# Designing a minibinder against a Sphingobacteriaceae lysozyme

The target is a lysozyme from Sphingobacteriaceae.

Target sequence: MRPSEKAIQAIKNREKLRLVSYKLPGEKHYTIGWGHYCDRTPELDRPGARISRAQADAFLMQDVLEKTKALNSFLKVDVSQDVYDALVSTLYQYNPKNLYLRYIFERINFGATVPTIAKLISSIPSNKYNKKARKVDALLATTGKVHDIDTIKV

Starting minibinder: MPIDESDLTPRQRALLKLLRSLADPEVADEFFRLLLAGEDSDFDRHGGSSRSRRRDPPADSFRDIQALLRANGFTFERFSRLFDKIFEVMRR

In silico complex, binder last:
Amino acid sequence: MRPSEKAIQAIKNREKLRLVSYKLPGEKHYTIGWGHYCDRTPELDRPGARISRAQADAFLMQDVLEKTKALNSFLKVDVSQDVYDALVSTLYQYNPKNLYLRYIFERINFGATVPTIAKLISSIPSNKYNKKARKVDALLATTGKVHDIDTIKV
Amino acid sequence: MPIDESDLTPRQRALLKLLRSLADPEVADEFFRLLLAGEDSDFDRHGGSSRSRRRDPPADSFRDIQALLRANGFTFERFSRLFDKIFEVMRR
Repeated sequence: MRPSEKAIQAIKNREKLRLVSYKLPGEKHYTIGWGHYCDRTPELDRPGARISRAQADAFLMQDVLEKTKALNSFLKVDVSQDVYDALVSTLYQYNPKNLYLRYIFERINFGATVPTIAKLISSIPSNKYNKKARKVDALLATTGKVHDIDTIKV
Repeated sequence: MPIDESDLTPRQRALLKLLRSLADPEVADEFFRLLLAGEDSDFDRHGGSSRSRRRDPPADSFRDIQALLRANGFTFERFSRLFDKIFEVMRR
């Protein structure tokens, strides 16, 4: 399966666009674009690195492709496009071997319902901002709508 | 190997108590150790939307947990009920 524009929009709404590199406290590497982590992009892994919007979009699609390949390797059953898009949006922020994600994939492979999948996504332990992100993803899975993360209450 | 409960957060203590209520103590404590080893603490360490997108794979603790529980006679239905309770405890 492939992500639709809904998955991309959910990621863009959450990650926001930054054309100048930044580094959060305690992180090993810089971040740029739509949340592109520069652990394998050493030319941008520095203060003051700058990219164009076109480069930011290219990194986003490359990063999404990597997450999609991982997702397709764990999913053994078909899911709706809305569920798939929700999973891609969630997985953008996680290592695909994250314990809670691995459990969610296993529940899906054993026939979990969409409401159950959405409940599990929204239950992933996270900080306040990422609880909003997981609620956006859960609503995408159940309703097919990409909600504005800035309007979500958790 | 004994678990040092003095170092546990309230959430982790509740989790250990849950596991010990549902399995033989040795199985429960090994399960607990595997859950802690599989915890992705990098997700919450930095706040905001920042993620550790480390390309180094974490330990596949989920596979090890499945193997432990299968070896001790857990069906998938029992495993899923237990893991859903783990989600509830860890979500708080």

All structures and binding effects here are computational predictions, with no experimental measurements behind them.

## G48A, F76Q and R91Y

The predicted effect of G48A, F76Q and R91Y is negative, so the starting design remains the current lead. In a binder loop, Ala48 loses the backbone hydrogen bond to target Asn127. On helix 4, Gln76 hydrogen-bonds to target Glu106 but gives up the ring's packing against Arg107. Tyr91 rests on target Ser123 and Lys131 without the former backbone bond to Lys131.

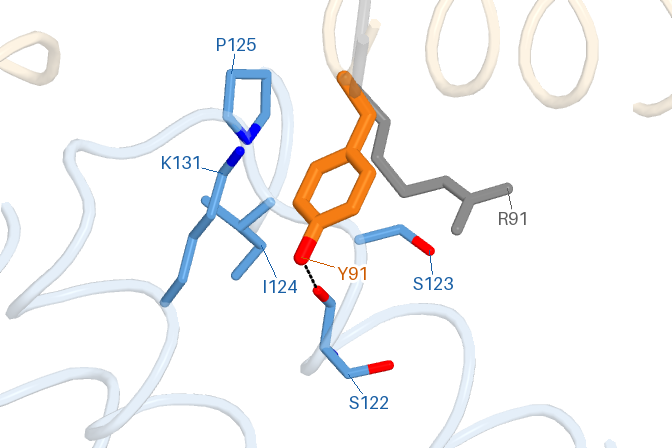
R91Y near target Ser123 and Lys131, with the old side chain gray, the new one orange and target residues blue. Each close-up shows one of several predicted models, with close polar atoms joined by dashes; only those that persist from model to model count as bonds in the text.

## F83M and D84S

With F83M and D84S on helix 4, the candidate is expected to be a weaker binder. Phe83 covers target Leu99, Tyr100 and Tyr103, whereas methionine reaches only Tyr103. Ser84, short and uncharged, loses aspartate's hydrogen bond to Tyr103 and salt bridge with target Arg107. A new salt bridge from binder Arg51 to target Glu27 apparently cannot compensate.

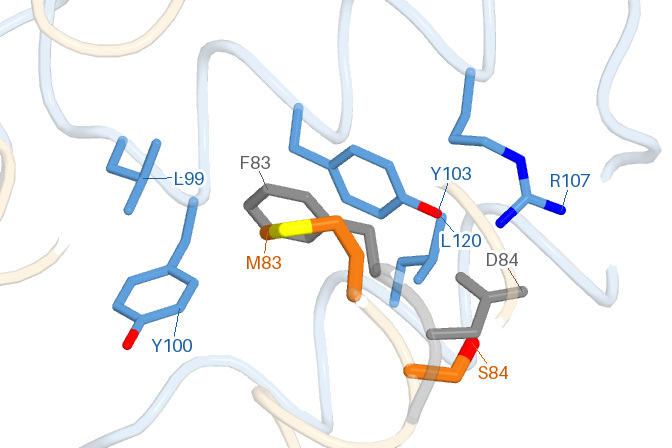
F83M and D84S beside target Leu99, Tyr100, Tyr103 and Arg107.

## D60A and F62M

D60A and F62M have a strongly negative predicted effect, leaving no reliable binding pose. Alanine cannot replace the salt bridge from loop residue Asp60 to target Arg102. Methionine removes the helix 3 ring that lies against target Leu99, Arg102, Tyr103 and Glu106. Either loss could be responsible.

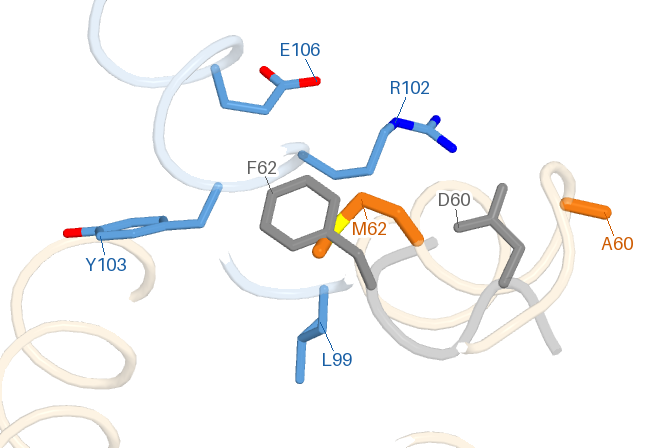
F62M and D60A with target Leu99, Arg102, Tyr103 and Glu106.

## L35F and F62Y

The candidate carrying L35F and F62Y is expected to be a stronger binder and becomes the current lead. On helix 2, Leu35 only grazes target Leu99, while the larger phenylalanine settles against both Leu99 and Tyr100. Tyr62 gives up Leu99 but keeps the ring's other contacts and adds a hydrogen bond to target Glu106. Both changes plausibly help.

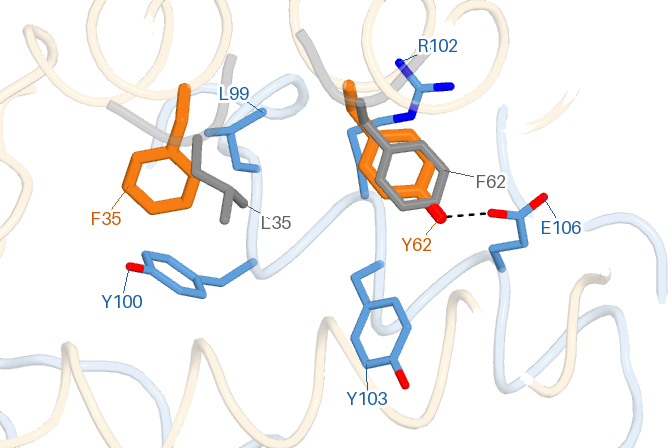
F62Y and L35F among target Leu99, Tyr100, Arg102, Tyr103 and Glu106.

## Y62T, Q66T and D84N

Y62T, Q66T and D84N are expected to give a much weaker binder, and no dependable pose emerges. The threonines replace two longer helix 3 side chains that hydrogen-bond to target Glu106, one of them the packing ring. Asn84 keeps aspartate's shape but lacks the charge that pairs with target Arg107.

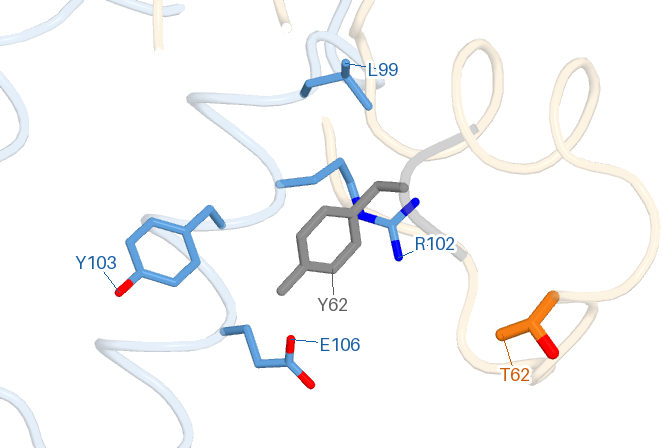
Y62T, laid onto the earlier design's pose, near target Arg102, Tyr103 and Glu106.

## G48L, R53Q and R91L

For G48L, R53Q and R91L, the predicted effect is negative. In the current lead, the Gly48 backbone bonds to target Asn130. Leucine loses that bond, perhaps because the loop needs glycine's flexibility. Gln53 drops a faint contact with target Tyr37, while Leu91 packs on target Ser123 as arginine does. Binder Arg51 also loses its hydrogen bond to the target's Gly35 backbone.

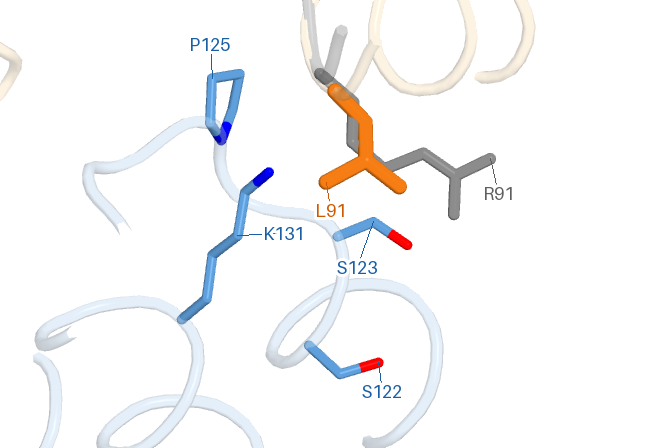
R91L beside target Ser123, Pro125 and Lys131.

## S49R and R91S

S49R and R91S leave predicted binding essentially unchanged, and neither is kept. Loop residue Ser49 touches target Gln93, but arginine finds no lasting partner, and binder Arg51 again loses its bond to target Gly35. Ser91 exchanges packing on target Ser123 for a backbone hydrogen bond to Lys131. These shifts may cancel, or may each matter little.

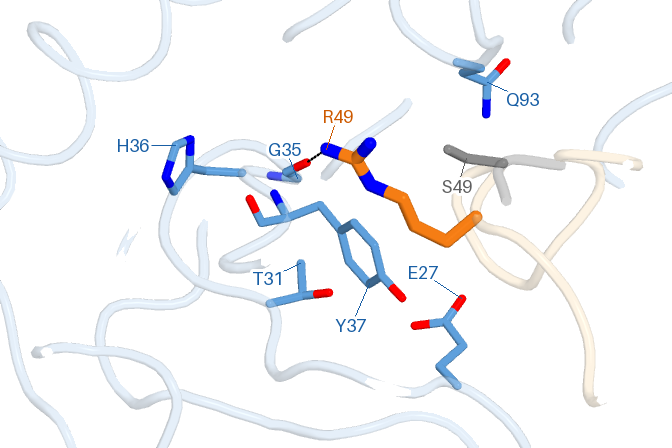
S49R near target Gly35, Tyr37 and Gln93.

## D60E and I86F

The predicted effect of D60E and I86F is strongly negative, with no trustworthy pose. Asp60 lies against target Lys97 and pairs with Arg102. Glutamate keeps the charge, but its extra length may misplace it. Alternatively, the bulky Phe86 may not fit on helix 4, where isoleucine only brushes target Tyr100.

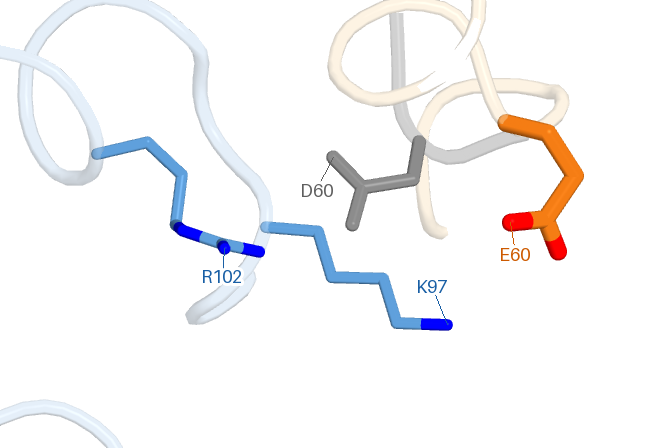
D60E with target Lys97 and Arg102.

## F43Q and S52N

F43Q and S52N, both in the binder's long loop, have a neutral predicted effect and are not adopted. Gln43 gives up the ring's packing on target Pro125. Asn52 trades glancing contacts with target Glu27, Tyr37 and Asp39 for packing on Tyr94, which may offset the loss.

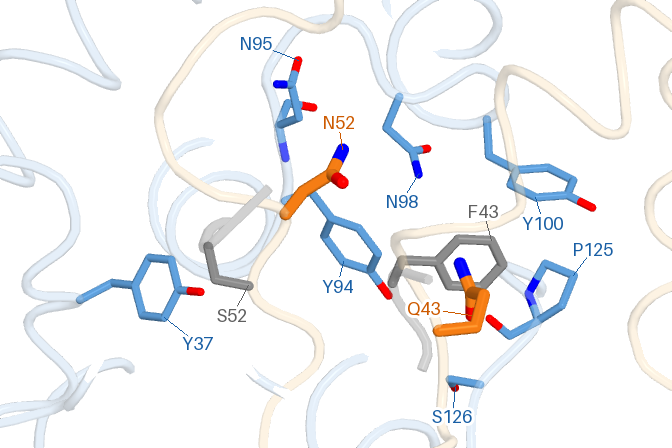
F43Q and S52N near target Tyr37, Tyr94, Pro125 and Ser126.

## G48N, F76Y and M90Y

Combining G48N, F76Y and M90Y is expected to make a weaker binder. Asn48 loses the backbone bond to target Asn130. Tyr76 stays on target Glu106 and Phe110 but leaves Arg107, and Tyr90 simply preserves methionine's contact with target Pro125. Binder Phe83 also slips off target Tyr100. Together these losses seem to outweigh a new backbone bond from binder Arg55 to target Asn95.

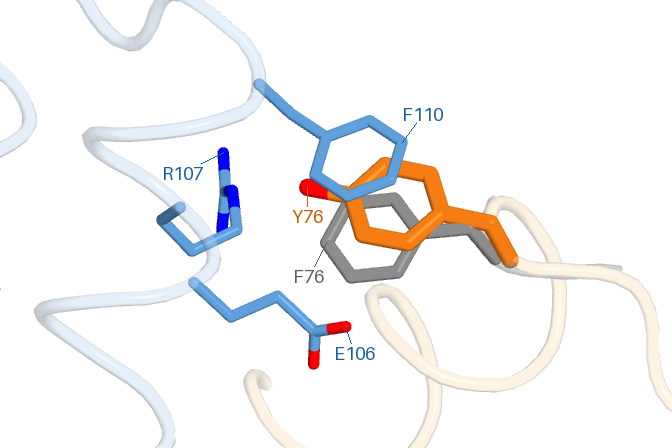
F76Y beside target Glu106, Arg107 and Phe110.

## D44L and Y62R

With D44L and Y62R, a much weaker binder is expected, and its placement is unresolved. Leu44 puts a nonpolar group where a loop aspartate meets target Asn127. Arg62 removes the ring and brings positive charge close to target Arg102, probably a poor match despite the neighboring Glu106.

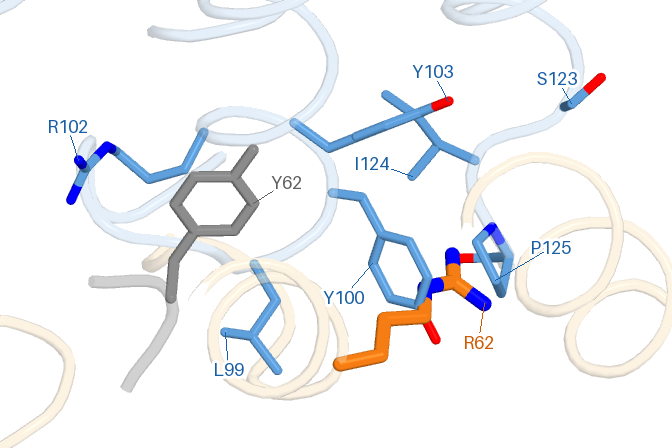
Y62R, laid onto the earlier design's pose, near target Leu99, Arg102 and Tyr103.

## R55E, F74W and R91S

The predicted effect of R55E, F74W and R91S is positive, and all three pass into the current lead. Loop residue Arg55 forms salt bridges with target Asp39 and Glu66 and bonds to the Tyr37 backbone, but sits near the like-charged Arg40. Glu55 abandons these interactions and only skims target His29 and Asp39. Position 74, also in a loop, has no steady target contact with either ring. Ser91 again bonds through its backbone to target Lys131.

Relief of repulsion from Arg40 may help, but the contacts do not clearly explain the gain.

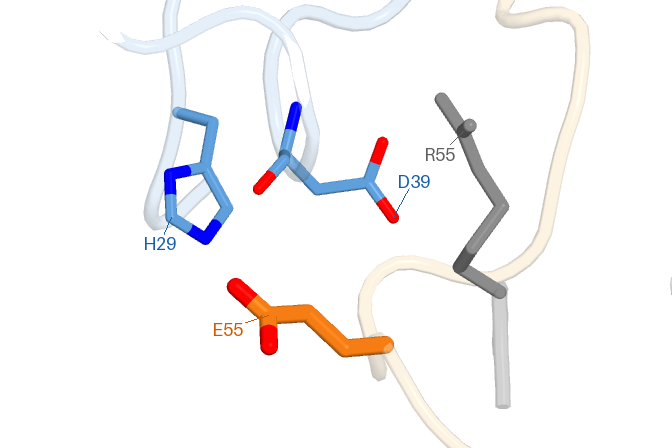
R55E near target His29 and Asp39, with the old binder laid onto the new pose.

## G47A and Y62F

G47A and Y62F make no appreciable predicted difference, so the current lead stands. Loop position 47 touches the target only lightly either way, and binder Arg51 gains a hydrogen bond to target Thr31. Phe62 loses the hydrogen bond to target Glu106 but regains Leu99, suggesting that the ring matters more than its hydroxyl.

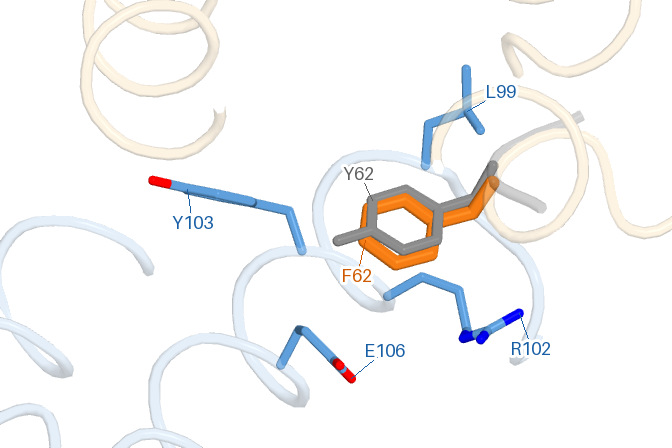
Y62F against target Leu99, Arg102, Tyr103 and Glu106.

## D60Q and F83Y

The D60Q and F83Y candidate is expected to be a far weaker binder, and its pose shifts. Uncharged Gln60 loses the salt bridge to target Arg102. Tyr83 hydrogen-bonds to the target's Leu99 backbone but keeps its packing only on Tyr103, so a hydroxyl may suit this hydrophobic patch poorly. Binder Phe43 also leaves target Pro125 and Ser126, while binder Ala59 and Met90 pick up target Lys97 and Tyr100, respectively.

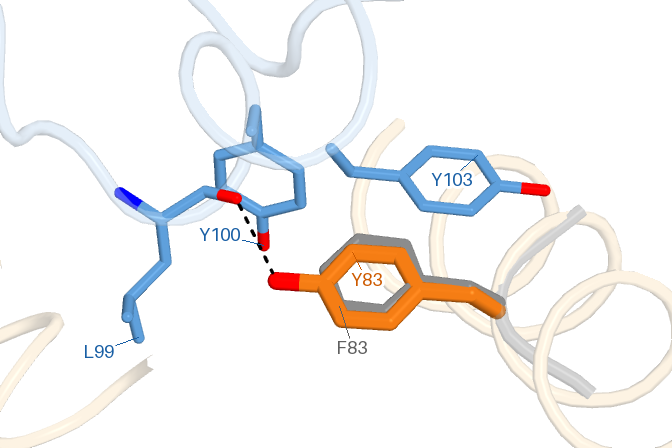
F83Y beside target Leu99, Tyr100 and Tyr103.

## F43S, S50A and R54V

For the loop mutations F43S, S50A and R54V, the predicted effect is neutral, and none is carried forward. Ser43 loses packing on target Pro125 and Ser126. Ala50 loses a backbone hydrogen bond with target Gly35 and loosens from Tyr92, and Val54 drops a marginal contact with target Asp39. Binder Arg45 newly meets target Glu27. The loop's individual contacts here appear dispensable.

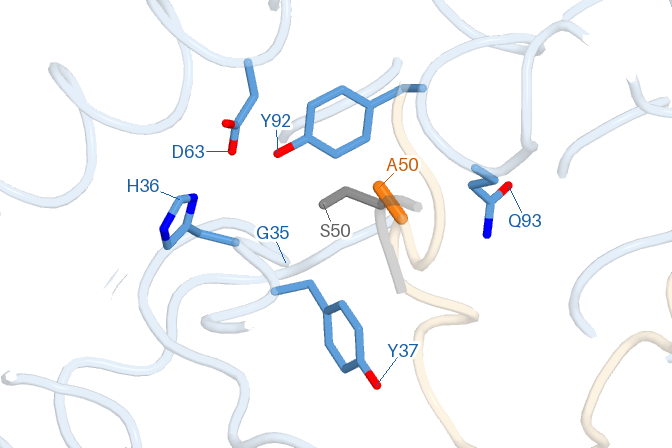
S50A near target Gly35, Tyr37 and Tyr92.

## F76L and D84W

F76L and D84W have a large negative predicted effect. Of phenylalanine's partners, Leu76 retains only target Phe110. Trp84 lies on target Lys119 and Leu120, forfeiting the hydrogen bond to Tyr103 and the salt bridge with Arg107. Binder Phe79 and Ser80 stop packing on Tyr103, and binder Phe83 leaves target Tyr100. Helix 4 seems to be unseated, which new loop contacts from binder Phe43 and Asp44 do not make up for.

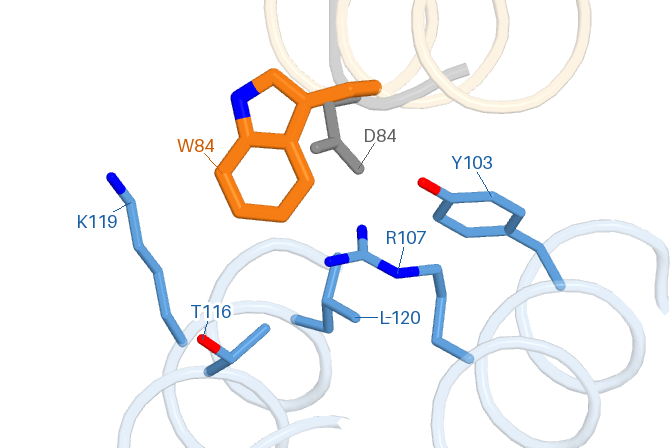
D84W among target Tyr103, Arg107, Lys119 and Leu120.

## E39D, R51D and I65M

With E39D, R51D and I65M, the candidate is expected to bind about as well as the current lead, which is retained. In the loop, binder Asp39 preserves glutamate's hydrogen bond to target Tyr100, while Asp51 leaves target Tyr37 for light contact with Asn95 and Pro96. On helix 3, Met65 grazes target Leu99 just as isoleucine does. Binder Phe35 loses Tyr100 without an evident net cost.

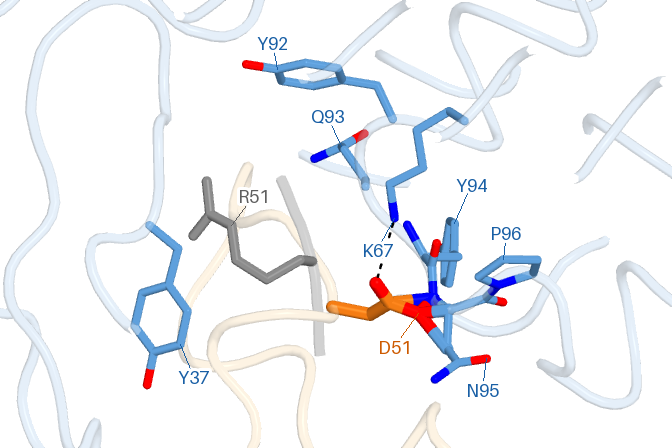
R51D near target Tyr37, Asn95 and Pro96.

## E55D, D60L and Y62I

E55D, D60L and Y62I are expected to yield a much weaker binder, with no credible pose. Asp55 merely shortens a peripheral loop side chain. The likelier causes are Leu60, which cannot pair with target Arg102, and Ile62, which offers neither a flat ring for target Tyr103 nor a hydrogen bond to Glu106.

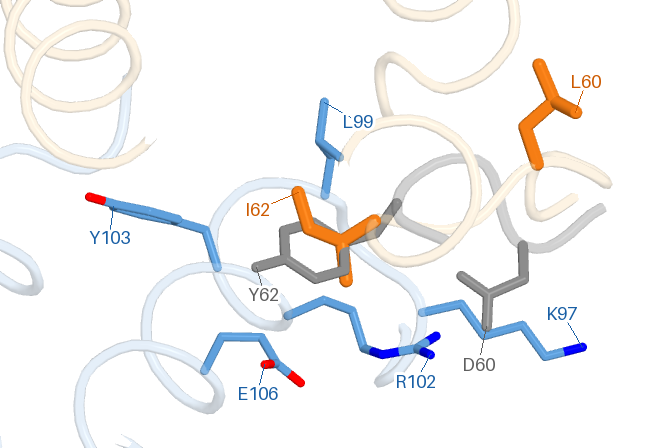
Y62I and D60L with target Arg102, Tyr103 and Glu106.

## The final design

The best design carries L35F, R55E, F62Y, F74W and R91S. It is expected to be a much stronger binder than the starting design, and its interface is predicted with confidence.

Final sequence: MPIDESDLTPRQRALLKLLRSLADPEVADEFFRLFLAGEDSDFDRHGGSSRSRREDPPADSYRDIQALLRANGWTFERFSRLFDKIFEVMSR

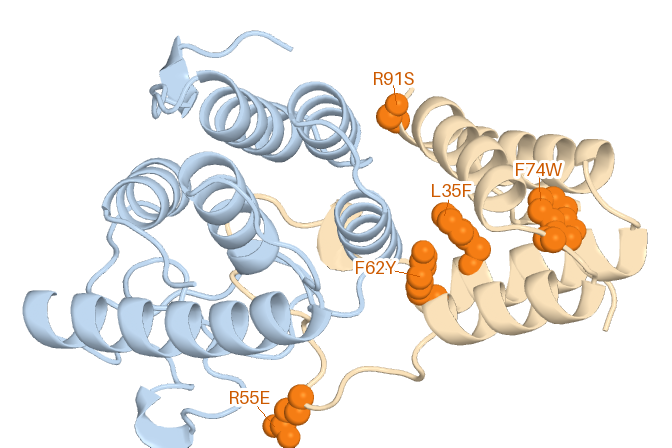
The final complex, with the target pale blue, the binder pale orange and side chains that differ from the start as orange spheres.

## What this target wants from a binder

The predictions favor aromatic packing along the target's helical surface from Leu99 to Phe110, centered on Tyr103. Binder position 62 does best with tyrosine or phenylalanine, and positions 76 and 83 with phenylalanine. Phe35 adds coverage of target Leu99 and Tyr100. Binder Phe79 and Phe87 also pack around Tyr103, though neither is varied.

Around those rings, the predictions favor Asp60 facing target Arg102, and Asp84 facing target Arg107 and Tyr103. Binder Gln66 supplies a hydrogen bond to target Glu106. The long loop is more tolerant, notably at binder positions 43 and 49 to 52, although glycine appears preferable at 48. Glu55, Trp74 and Ser91 are favored as a set.

The changes to avoid are a nonaromatic residue at 62, replacement of either aspartate, even by glutamate at 60 or asparagine at 84, and replacement of Phe76 or Phe83, even by tyrosine. Every candidate with such a change is predicted to bind more weakly, though each carries other mutations too, so the cost of any single one remains an inference.